# Nanobody design against a Mycobacterium aquaticum polyketide cyclase

A surface made mostly of leucine, isoleucine, phenylalanine and proline offers few polar side chains to hold a binder in a particular orientation. That is the chemical problem at this site on a polyketide cyclase from Mycobacterium aquaticum, where helix, strand and loop residues form a largely hydrophobic patch that also includes an arginine.

Target sequence: MAKARRSFEGSTRSSASAPQVWDVWTDPPRWPGGIIESASIDREFGVGARITVKGKGGPATASTVTQVESPRLWTGTSSFPGLSMRFEHQIDSVPDGTILTERVIMAGPLAGLAAMFIGPRLATAFVSSTARIAEIAERH

Starting nanobody (VHH): QVQLQESGGGLVQPGGSLRLSCAASGTGSSLTAMGWYRQAPGKERELVASIFLGVFKNYAESVEGRFTISRDNVKNTLYLQMNSLKPEDTAMYYCRDYVSDSWGQGTQVTVSS

Predicted complex (target, then binder):
Amino acid sequence: MAKARRSFEGSTRSSASAPQVWDVWTDPPRWPGGIIESASIDREFGVGARITVKGKGGPATASTVTQVESPRLWTGTSSFPGLSMRFEHQIDSVPDGTILTERVIMAGPLAGLAAMFIGPRLATAFVSSTARIAEIAERH
Amino acid sequence: QVQLQESGGGLVQPGGSLRLSCAASGTGSSLTAMGWYRQAPGKERELVASIFLGVFKNYAESVEGRFTISRDNVKNTLYLQMNSLKPEDTAMYYCRDYVSDSWGQGTQVTVSS
Repeated sequence: MAKARRSFEGSTRSSASAPQVWDVWTDPPRWPGGIIESASIDREFGVGARITVKGKGGPATASTVTQVESPRLWTGTSSFPGLSMRFEHQIDSVPDGTILTERVIMAGPLAGLAAMFIGPRLATAFVSSTARIAEIAERH
Repeated sequence: QVQLQESGGGLVQPGGSLRLSCAASGTGSSLTAMGWYRQAPGKERELVASIFLGVFKNYAESVEGRFTISRDNVKNTLYLQMNSLKPEDTAMYYCRDYVSDSWGQGTQVTVSS
């Protein structure tokens, strides 16, 4: 139970470059649209910044930026009693553009229940959210 | 040991409302991962709504927009607000604690024209 881990992901292919995607994905106020109702950040993007996102039909959730490796990866972490959730935002360069992957890694005694209650919906939401980011990045 | 007690069922006209309660008690009781299920005569028990960590809510398609699950940590009680009730909502309603895998005894909801 204490070592239970579950992960879910969704991906989108984009014609935008990694720097173009990075500029959008690290700028939460630009995200709203589609599945994302609102997004805010409490300071300049970087480790320790706190991002709050509300998706349509879901609660507002907050995470703290915990890792930044420009322009290919950044992570945010949300914690609850018995459950940690690490959200990875990964950008892979490919010959025709980029692949955007959003992934959650759930750990702790409640990870199995979290996977059951929210995992599949998050995987579907990640396809939509990465598509939103790609859409914005492709316009610039 | 977790004990669950449902209440609030009854007879109501179509279009009416009911609020079900599920009081949780006992050692290890919490409202971390909870659900409401229902079972109509001759049918399998089905999930109606669930709540995880007080913020992640899910609903059966047949009740979305009409039912609301919520909890009160002070009273250690789970709720199901049921609005715009239809005859097909007639069933025995049960609460479940997923952490302890405990069930209540059920409360009957009857919606008749």

All structures and binding effects described here are computed, and none is measured. Residues are numbered sequentially along each chain, without an antibody numbering scheme. Each mutant is made from, and compared with, the parent sequence, meaning the best design up to that point.

Mutant 1. Predicted binding with A33S and S50V worsens. In the parent sequence, CDR1 Ala33 grazes target Leu113 and Phe117, and CDR2 Ser50 rests against Phe117. Ser33 instead brushes Leu110 and Leu113, while Val50 meets both Leu113 and Phe117. The nanobody shifts, making some new contacts but parting its Thr32, Phe52 and Leu53 from target Leu110, Leu83 and Phe80, respectively. Those losses may outweigh the gains, though neither swap can be blamed alone. Both are dropped.

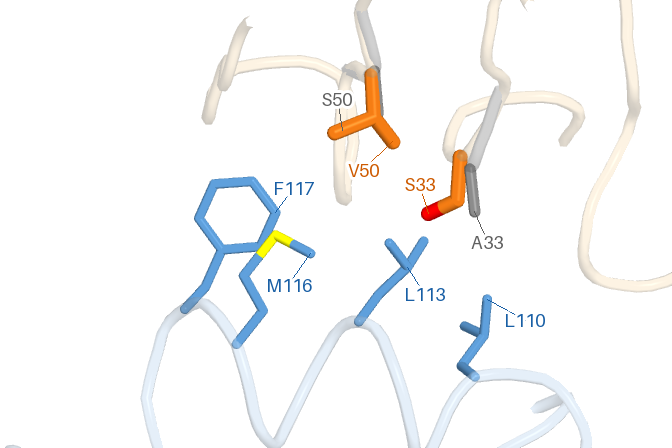
A33S and S50V near target Leu110, Leu113, Met116 and Phe117, with the old binder laid onto the new pose, old side chains in gray, new ones in orange and target residues in blue. Throughout, dashed lines are the polar contacts of just the one model drawn; a bond that most other predictions lack is treated as absent in the text.

Mutant 2. S50W appears to have essentially no effect on predicted binding to the target. Serine and tryptophan at this CDR2 position both lie against target Phe117. There seems to be room for the much larger indole ring, but it finds no additional partner. The parent sequence keeps Ser50.

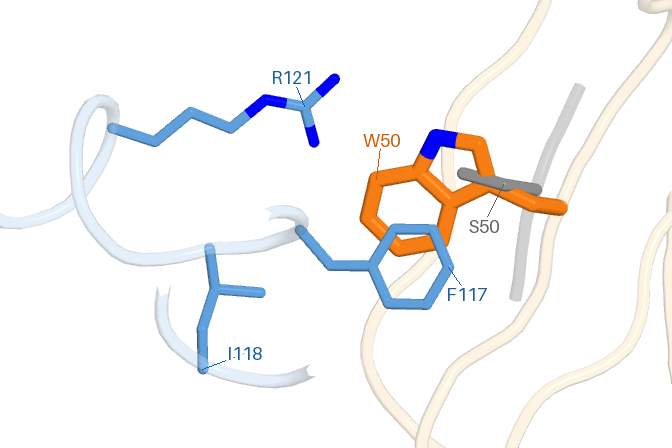
S50W beside target Phe117, Ile118 and Arg121.

Mutant 3. With T32L applied, binding to the target is predicted to be enhanced. Thr32 in CDR1 touches target Leu110, and leucine keeps that contact while extending to Pro81. Elsewhere, binder Tyr98 gains target Leu113 and binder Phe56 loses target Pro59. A longer side chain without a hydroxyl plausibly suits the space between these nonpolar loop residues. T32L is carried forward.

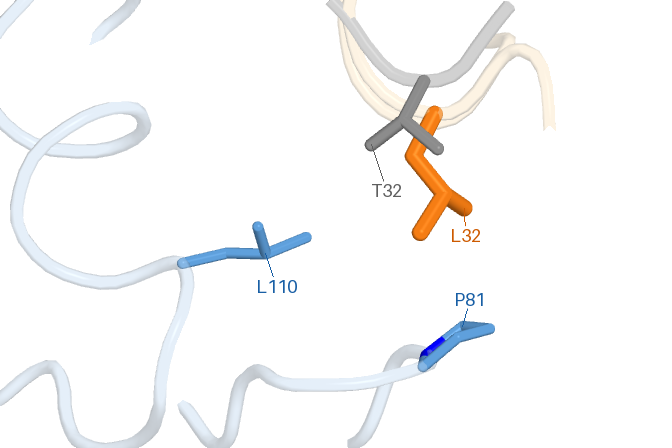
T32L with target Pro81 and Leu110.

Mutant 4. As modelled, the pairing of F52Y and N58V is a large loss for binding. Both positions are in CDR2. In the parent sequence, Phe52 nestles among target Leu83, Leu110, Leu113, Ala114 and Phe117, while Asn58 hydrogen-bonds to target Arg121 and the backbone of Phe117. The mutant cannot be placed reliably on the target. A hydroxyl in greasy surroundings, the removal of a hydrogen-bonding amide, or both could be responsible. Neither swap is kept.

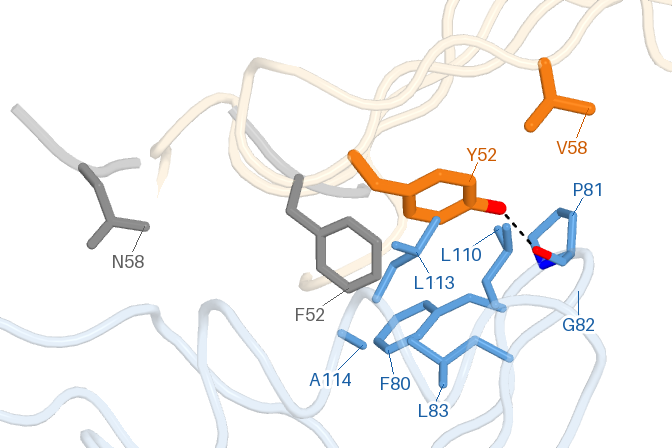
F52Y and N58V, with target residues including Phe80, Leu83, Leu110, Leu113 and Ala114.

Mutant 5. As long as F52V is included, the binder is expected to fall far short of the parent sequence. No dependable bound arrangement emerges. Valine is hydrophobic, but it is probably too short to span the space from target Leu83 to the helix bearing Leu113, Ala114 and Phe117, as the phenyl ring does. Phe52 stays.

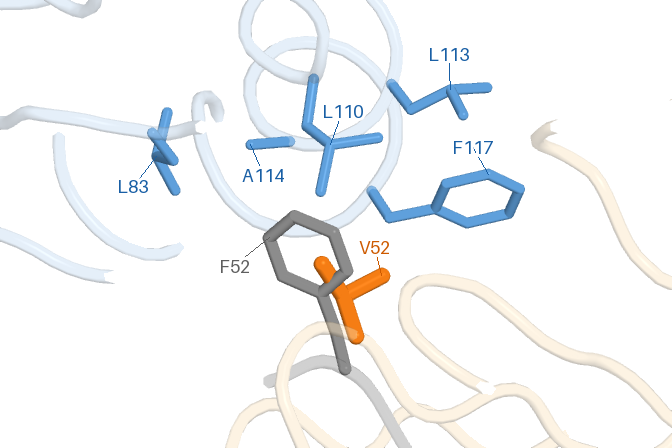
F52V amid target Leu83, Leu110, Leu113, Ala114 and Phe117.

Mutant 6. When F52W is introduced into the parent sequence, computed binding is weakened. Tryptophan retains target Leu113, Ala114 and Phe117 and adds Ile118, but gives up Leu83 and Leu110. The nanobody moves: despite new contacts elsewhere, its Leu32 leaves target Leu110, and its Ser50 and Tyr98 leave Phe117. The indole seems too large to sit where the phenyl ring sits, and the swap is discarded.

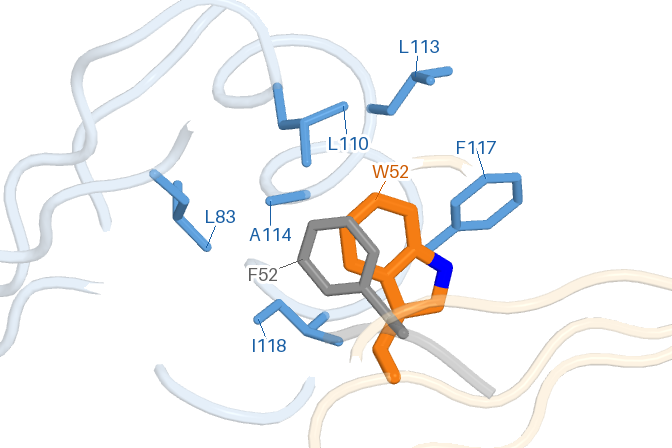
F52W with target Leu83, Leu110, Leu113, Ala114, Phe117 and Ile118.

Mutant 7. Predicted binding with S50W and V55I improves. Within CDR2, Trp50 meets target Phe117 as serine does, and Ile55 adds target Phe80 to the Pro59 contact that valine makes. Binder Asn58 loses its hydrogen bond to the Phe117 backbone. Since S50W alone is neutral in an earlier parent sequence, the extra reach of isoleucine is a plausible explanation, but V55I is not tested alone. Both swaps are carried forward.

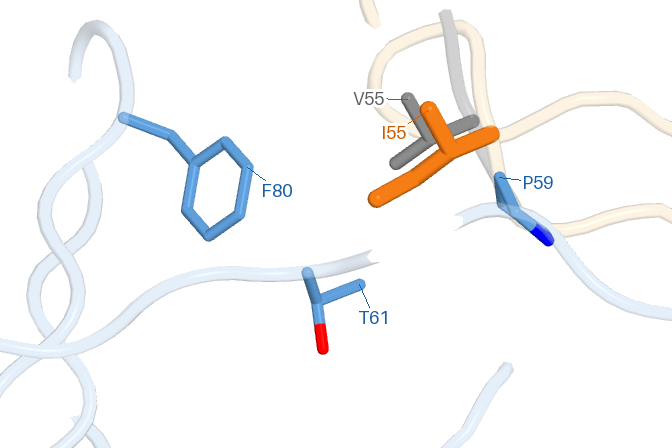
V55I next to target Pro59, Thr61 and Phe80.

Mutant 8. N58F appears to impair modelled binding severely. Asn58 in CDR2 hydrogen-bonds to target Arg121, whereas phenylalanine finds no lasting partner and the nanobody changes position. The amide may help orient the binder at this polar part of the site, a job that a phenyl ring seems unable to take over. Asn58 is retained.

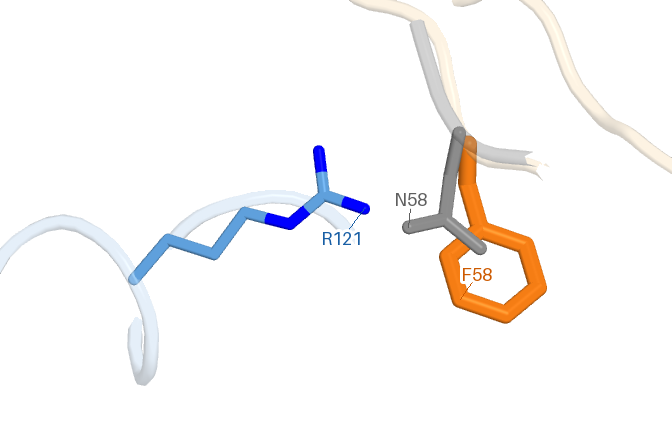
N58F and target Arg121.

Mutant 9. With Y98H applied, binding to the target is predicted to be maintained. Histidine at this CDR3 position leans on target Leu113 and Phe117, just as tyrosine does, and binder Trp50 picks up target Ile118. A smaller, more polar aromatic ring apparently covers this part of the helix about equally well. With no clear advantage to the swap, Tyr98 stays.

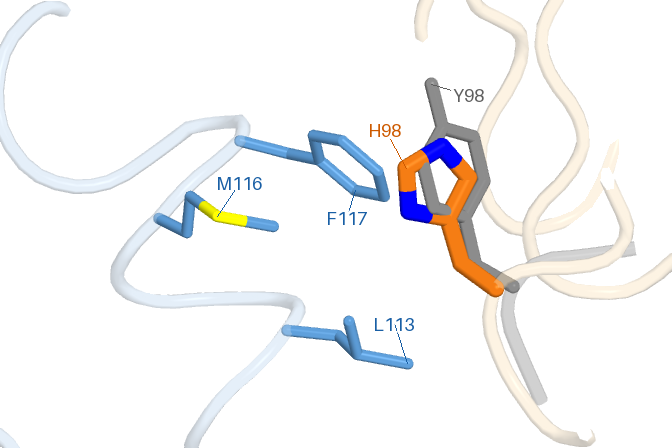
Y98H alongside target Leu113, Met116 and Phe117.

Mutant 10. Going by the prediction, V99L is a loss for binding. Val99 in CDR3 only skims target Leu110 and Leu113, while leucine settles more firmly against Leu110 alone. That closer hydrophobic contact might look useful, and the contacts do not readily explain the decline. The parent sequence keeps valine.

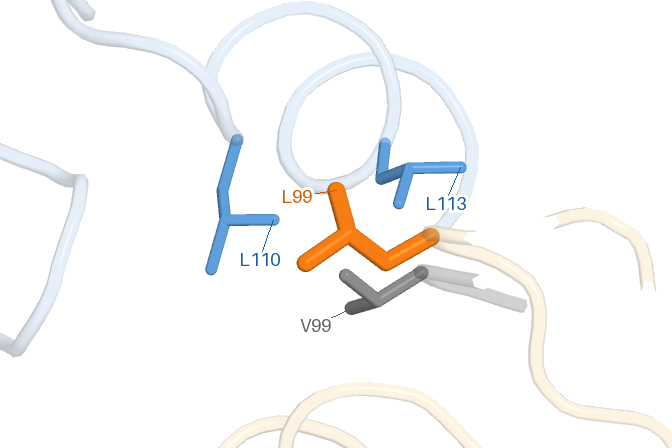
V99L near target Leu110 and Leu113.

Mutant 11. As long as D101N is included, the binder is expected to outbind the parent sequence. Neither aspartate nor asparagine at this CDR3 position has a persistent contact with the target, so the interface offers no direct explanation. Removing a negative charge might alter the loop's conformation or its longer-range electrostatics, but that is conjecture. D101N is carried forward.

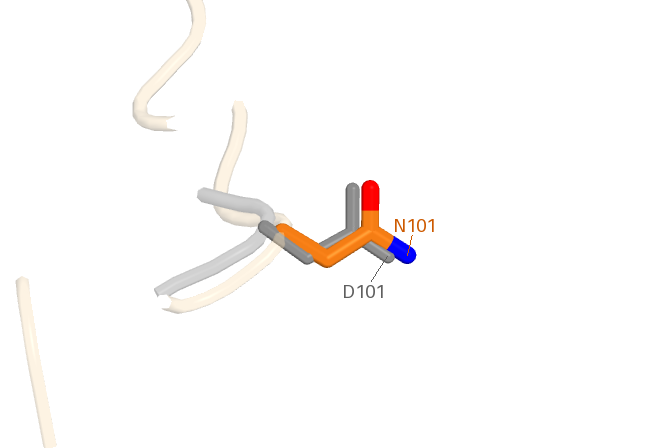
D101N, with no target residue close enough to be drawn.

Mutant 12. When S100T is introduced into the parent sequence, computed binding is left essentially unchanged. Neither side chain at this CDR3 position engages the target consistently, which may be why an added methyl group matters so little. Binder Trp50 gains a contact with target Arg121, without evident benefit. The swap is not adopted.

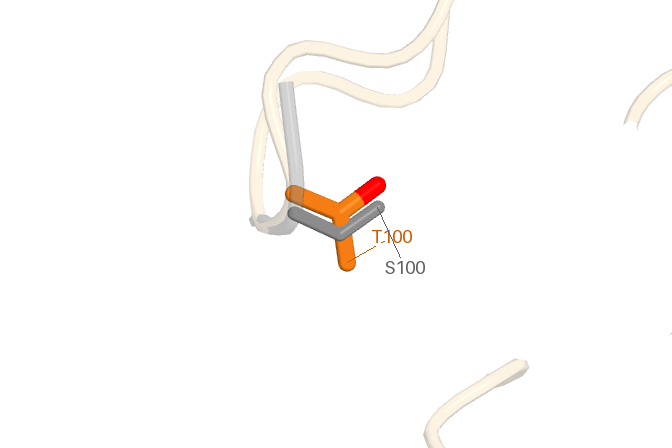
S100T, with no target residue near enough to appear.

Mutant 13. Predicted binding with F52Y and I55F worsens sharply. Tyr52 keeps target Leu83, Leu110 and Ala114, adds Ile118 and hydrogen-bonds to the Leu110 backbone, but it loses Leu113 and Phe117. Phe55 touches target Pro59 and Phe80, as isoleucine does. The new hydrogen bond may be poor compensation for the lost helix packing, although extra bulk at position 55 could also contribute. Both swaps are dropped.

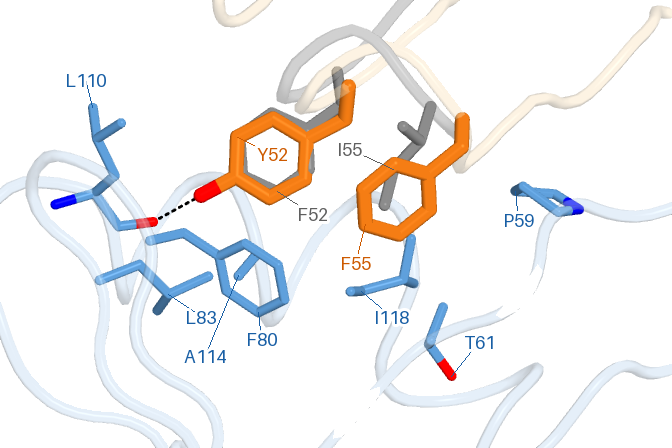
F52Y and I55F among target Pro59, Thr61, Phe80, Leu83, Leu110, Ala114 and Ile118.

Mutant 14. L53N appears to impair predicted binding greatly. Leu53 in CDR2 lies against Phe80 on a target strand, and with asparagine there the binder's placement becomes uncertain. The two side chains are broadly similar in size, so the likely problem is polarity: an amide is costly to take out of water, and a phenyl ring offers it little in return. Leu53 stays.

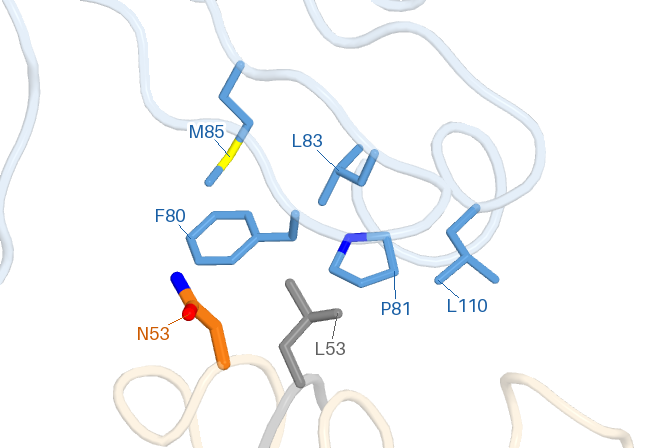
L53N with target Phe80, Pro81, Leu83, Met85 and Leu110.

Mutant 15. With F56L applied, binding to the target is expected to be much reduced. Phe56 in CDR2 bridges target Pro59, in a loop, and Ile118, in a helix. The leucine mutant yields no trustworthy model of the complex. Because leucine is also nonpolar, the length or flat face of the ring is probably what matters. The parent sequence keeps Phe56.

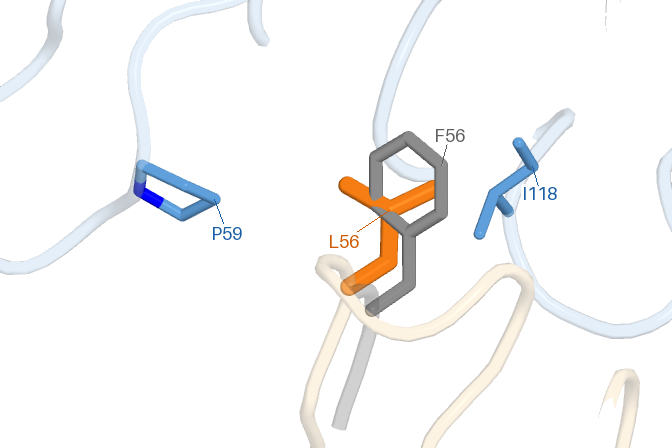
F56L with target Pro59 and Ile118.

Mutant 16. As computed, the combination of A33F and I55F is a heavy loss for binding. In CDR1, Phe33 presses against target Leu113 and Phe117, which alanine scarcely reaches. Phe55 keeps target Pro59 but trades Phe80 for Thr61. Although binder Trp50 gains target Ile118, binder Phe52 loses Leu113 and Phe117, and binder Phe56 loses Pro59. The added rings may crowd out their neighbors, but their separate effects are unknown. Neither is kept.

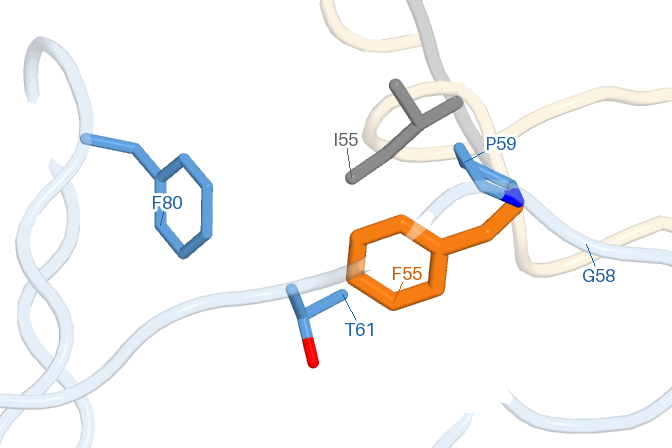
I55F beside target Gly58, Pro59, Thr61 and Phe80.

Mutant 17. As long as Y98L is included, the binder is predicted to underperform the parent sequence by a wide margin. Tyr98 in CDR3 covers target Leu113 and Phe117, but leucine holds only Phe117. Binder Phe52 also loses target Phe117, while binder Phe56 gains target Thr61. Given that histidine is tolerated here, a flat ring may be needed to cover the helix and support the surrounding packing. The swap is discarded.

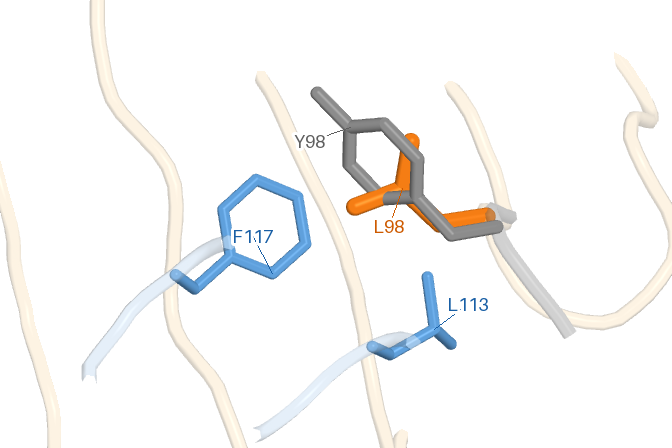
Y98L next to target Leu113 and Phe117.

The best design overall is mutant 11, which carries T32L, S50W, V55I and D101N. It is predicted to bind far better than the starting nanobody, and its interface is modelled with confidence.

Final sequence: QVQLQESGGGLVQPGGSLRLSCAASGTGSSLLAMGWYRQAPGKERELVAWIFLGIFKNYAESVEGRFTISRDNVKNTLYLQMNSLKPEDTAMYYCRDYVSNSWGQGTQVTVSS

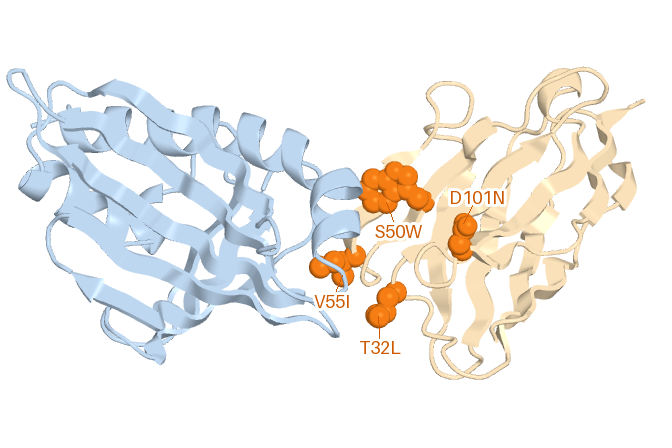
The whole final complex, with the target in pale blue, the binder in pale orange and the side chains that differ from the start as orange spheres.

For this target, the predictions favor a closely fitted hydrophobic surface centered on CDR2. Binder Phe52 sits among target Leu83, Leu110, Leu113, Ala114 and Phe117, and phenylalanine is preferred there over both smaller valine and larger tryptophan. Binder position 53 favors nonpolar leucine against target Phe80, and position 56 favors a phenyl ring between target Pro59 and Ile118. In CDR3, position 98 favors an aromatic ring, tyrosine or histidine, over target Leu113 and Phe117.

Around that core, the predictions favor medium-sized aliphatic side chains on the binder: leucine at 32 to reach target Pro81 and Leu110, and probably isoleucine at 55 to reach target Pro59 and Phe80. Tryptophan is accommodated at 50. Asparagine is worth keeping at 58, although its hydrogen bond to target Arg121 is not seen in every model, and it is preferred to aspartate at 101 for reasons the contacts do not show.

The changes to avoid in the binder, by these predictions, are resizing Phe52, making position 53 polar, replacing the rings at 56 or 98 with leucine, putting phenylalanine at 58 and lengthening Val99 to leucine. Tyrosine at 52, phenylalanine at 55, valine at 50 and replacements for Ala33 also call for caution, though each fares poorly in paired swaps and is never tested alone.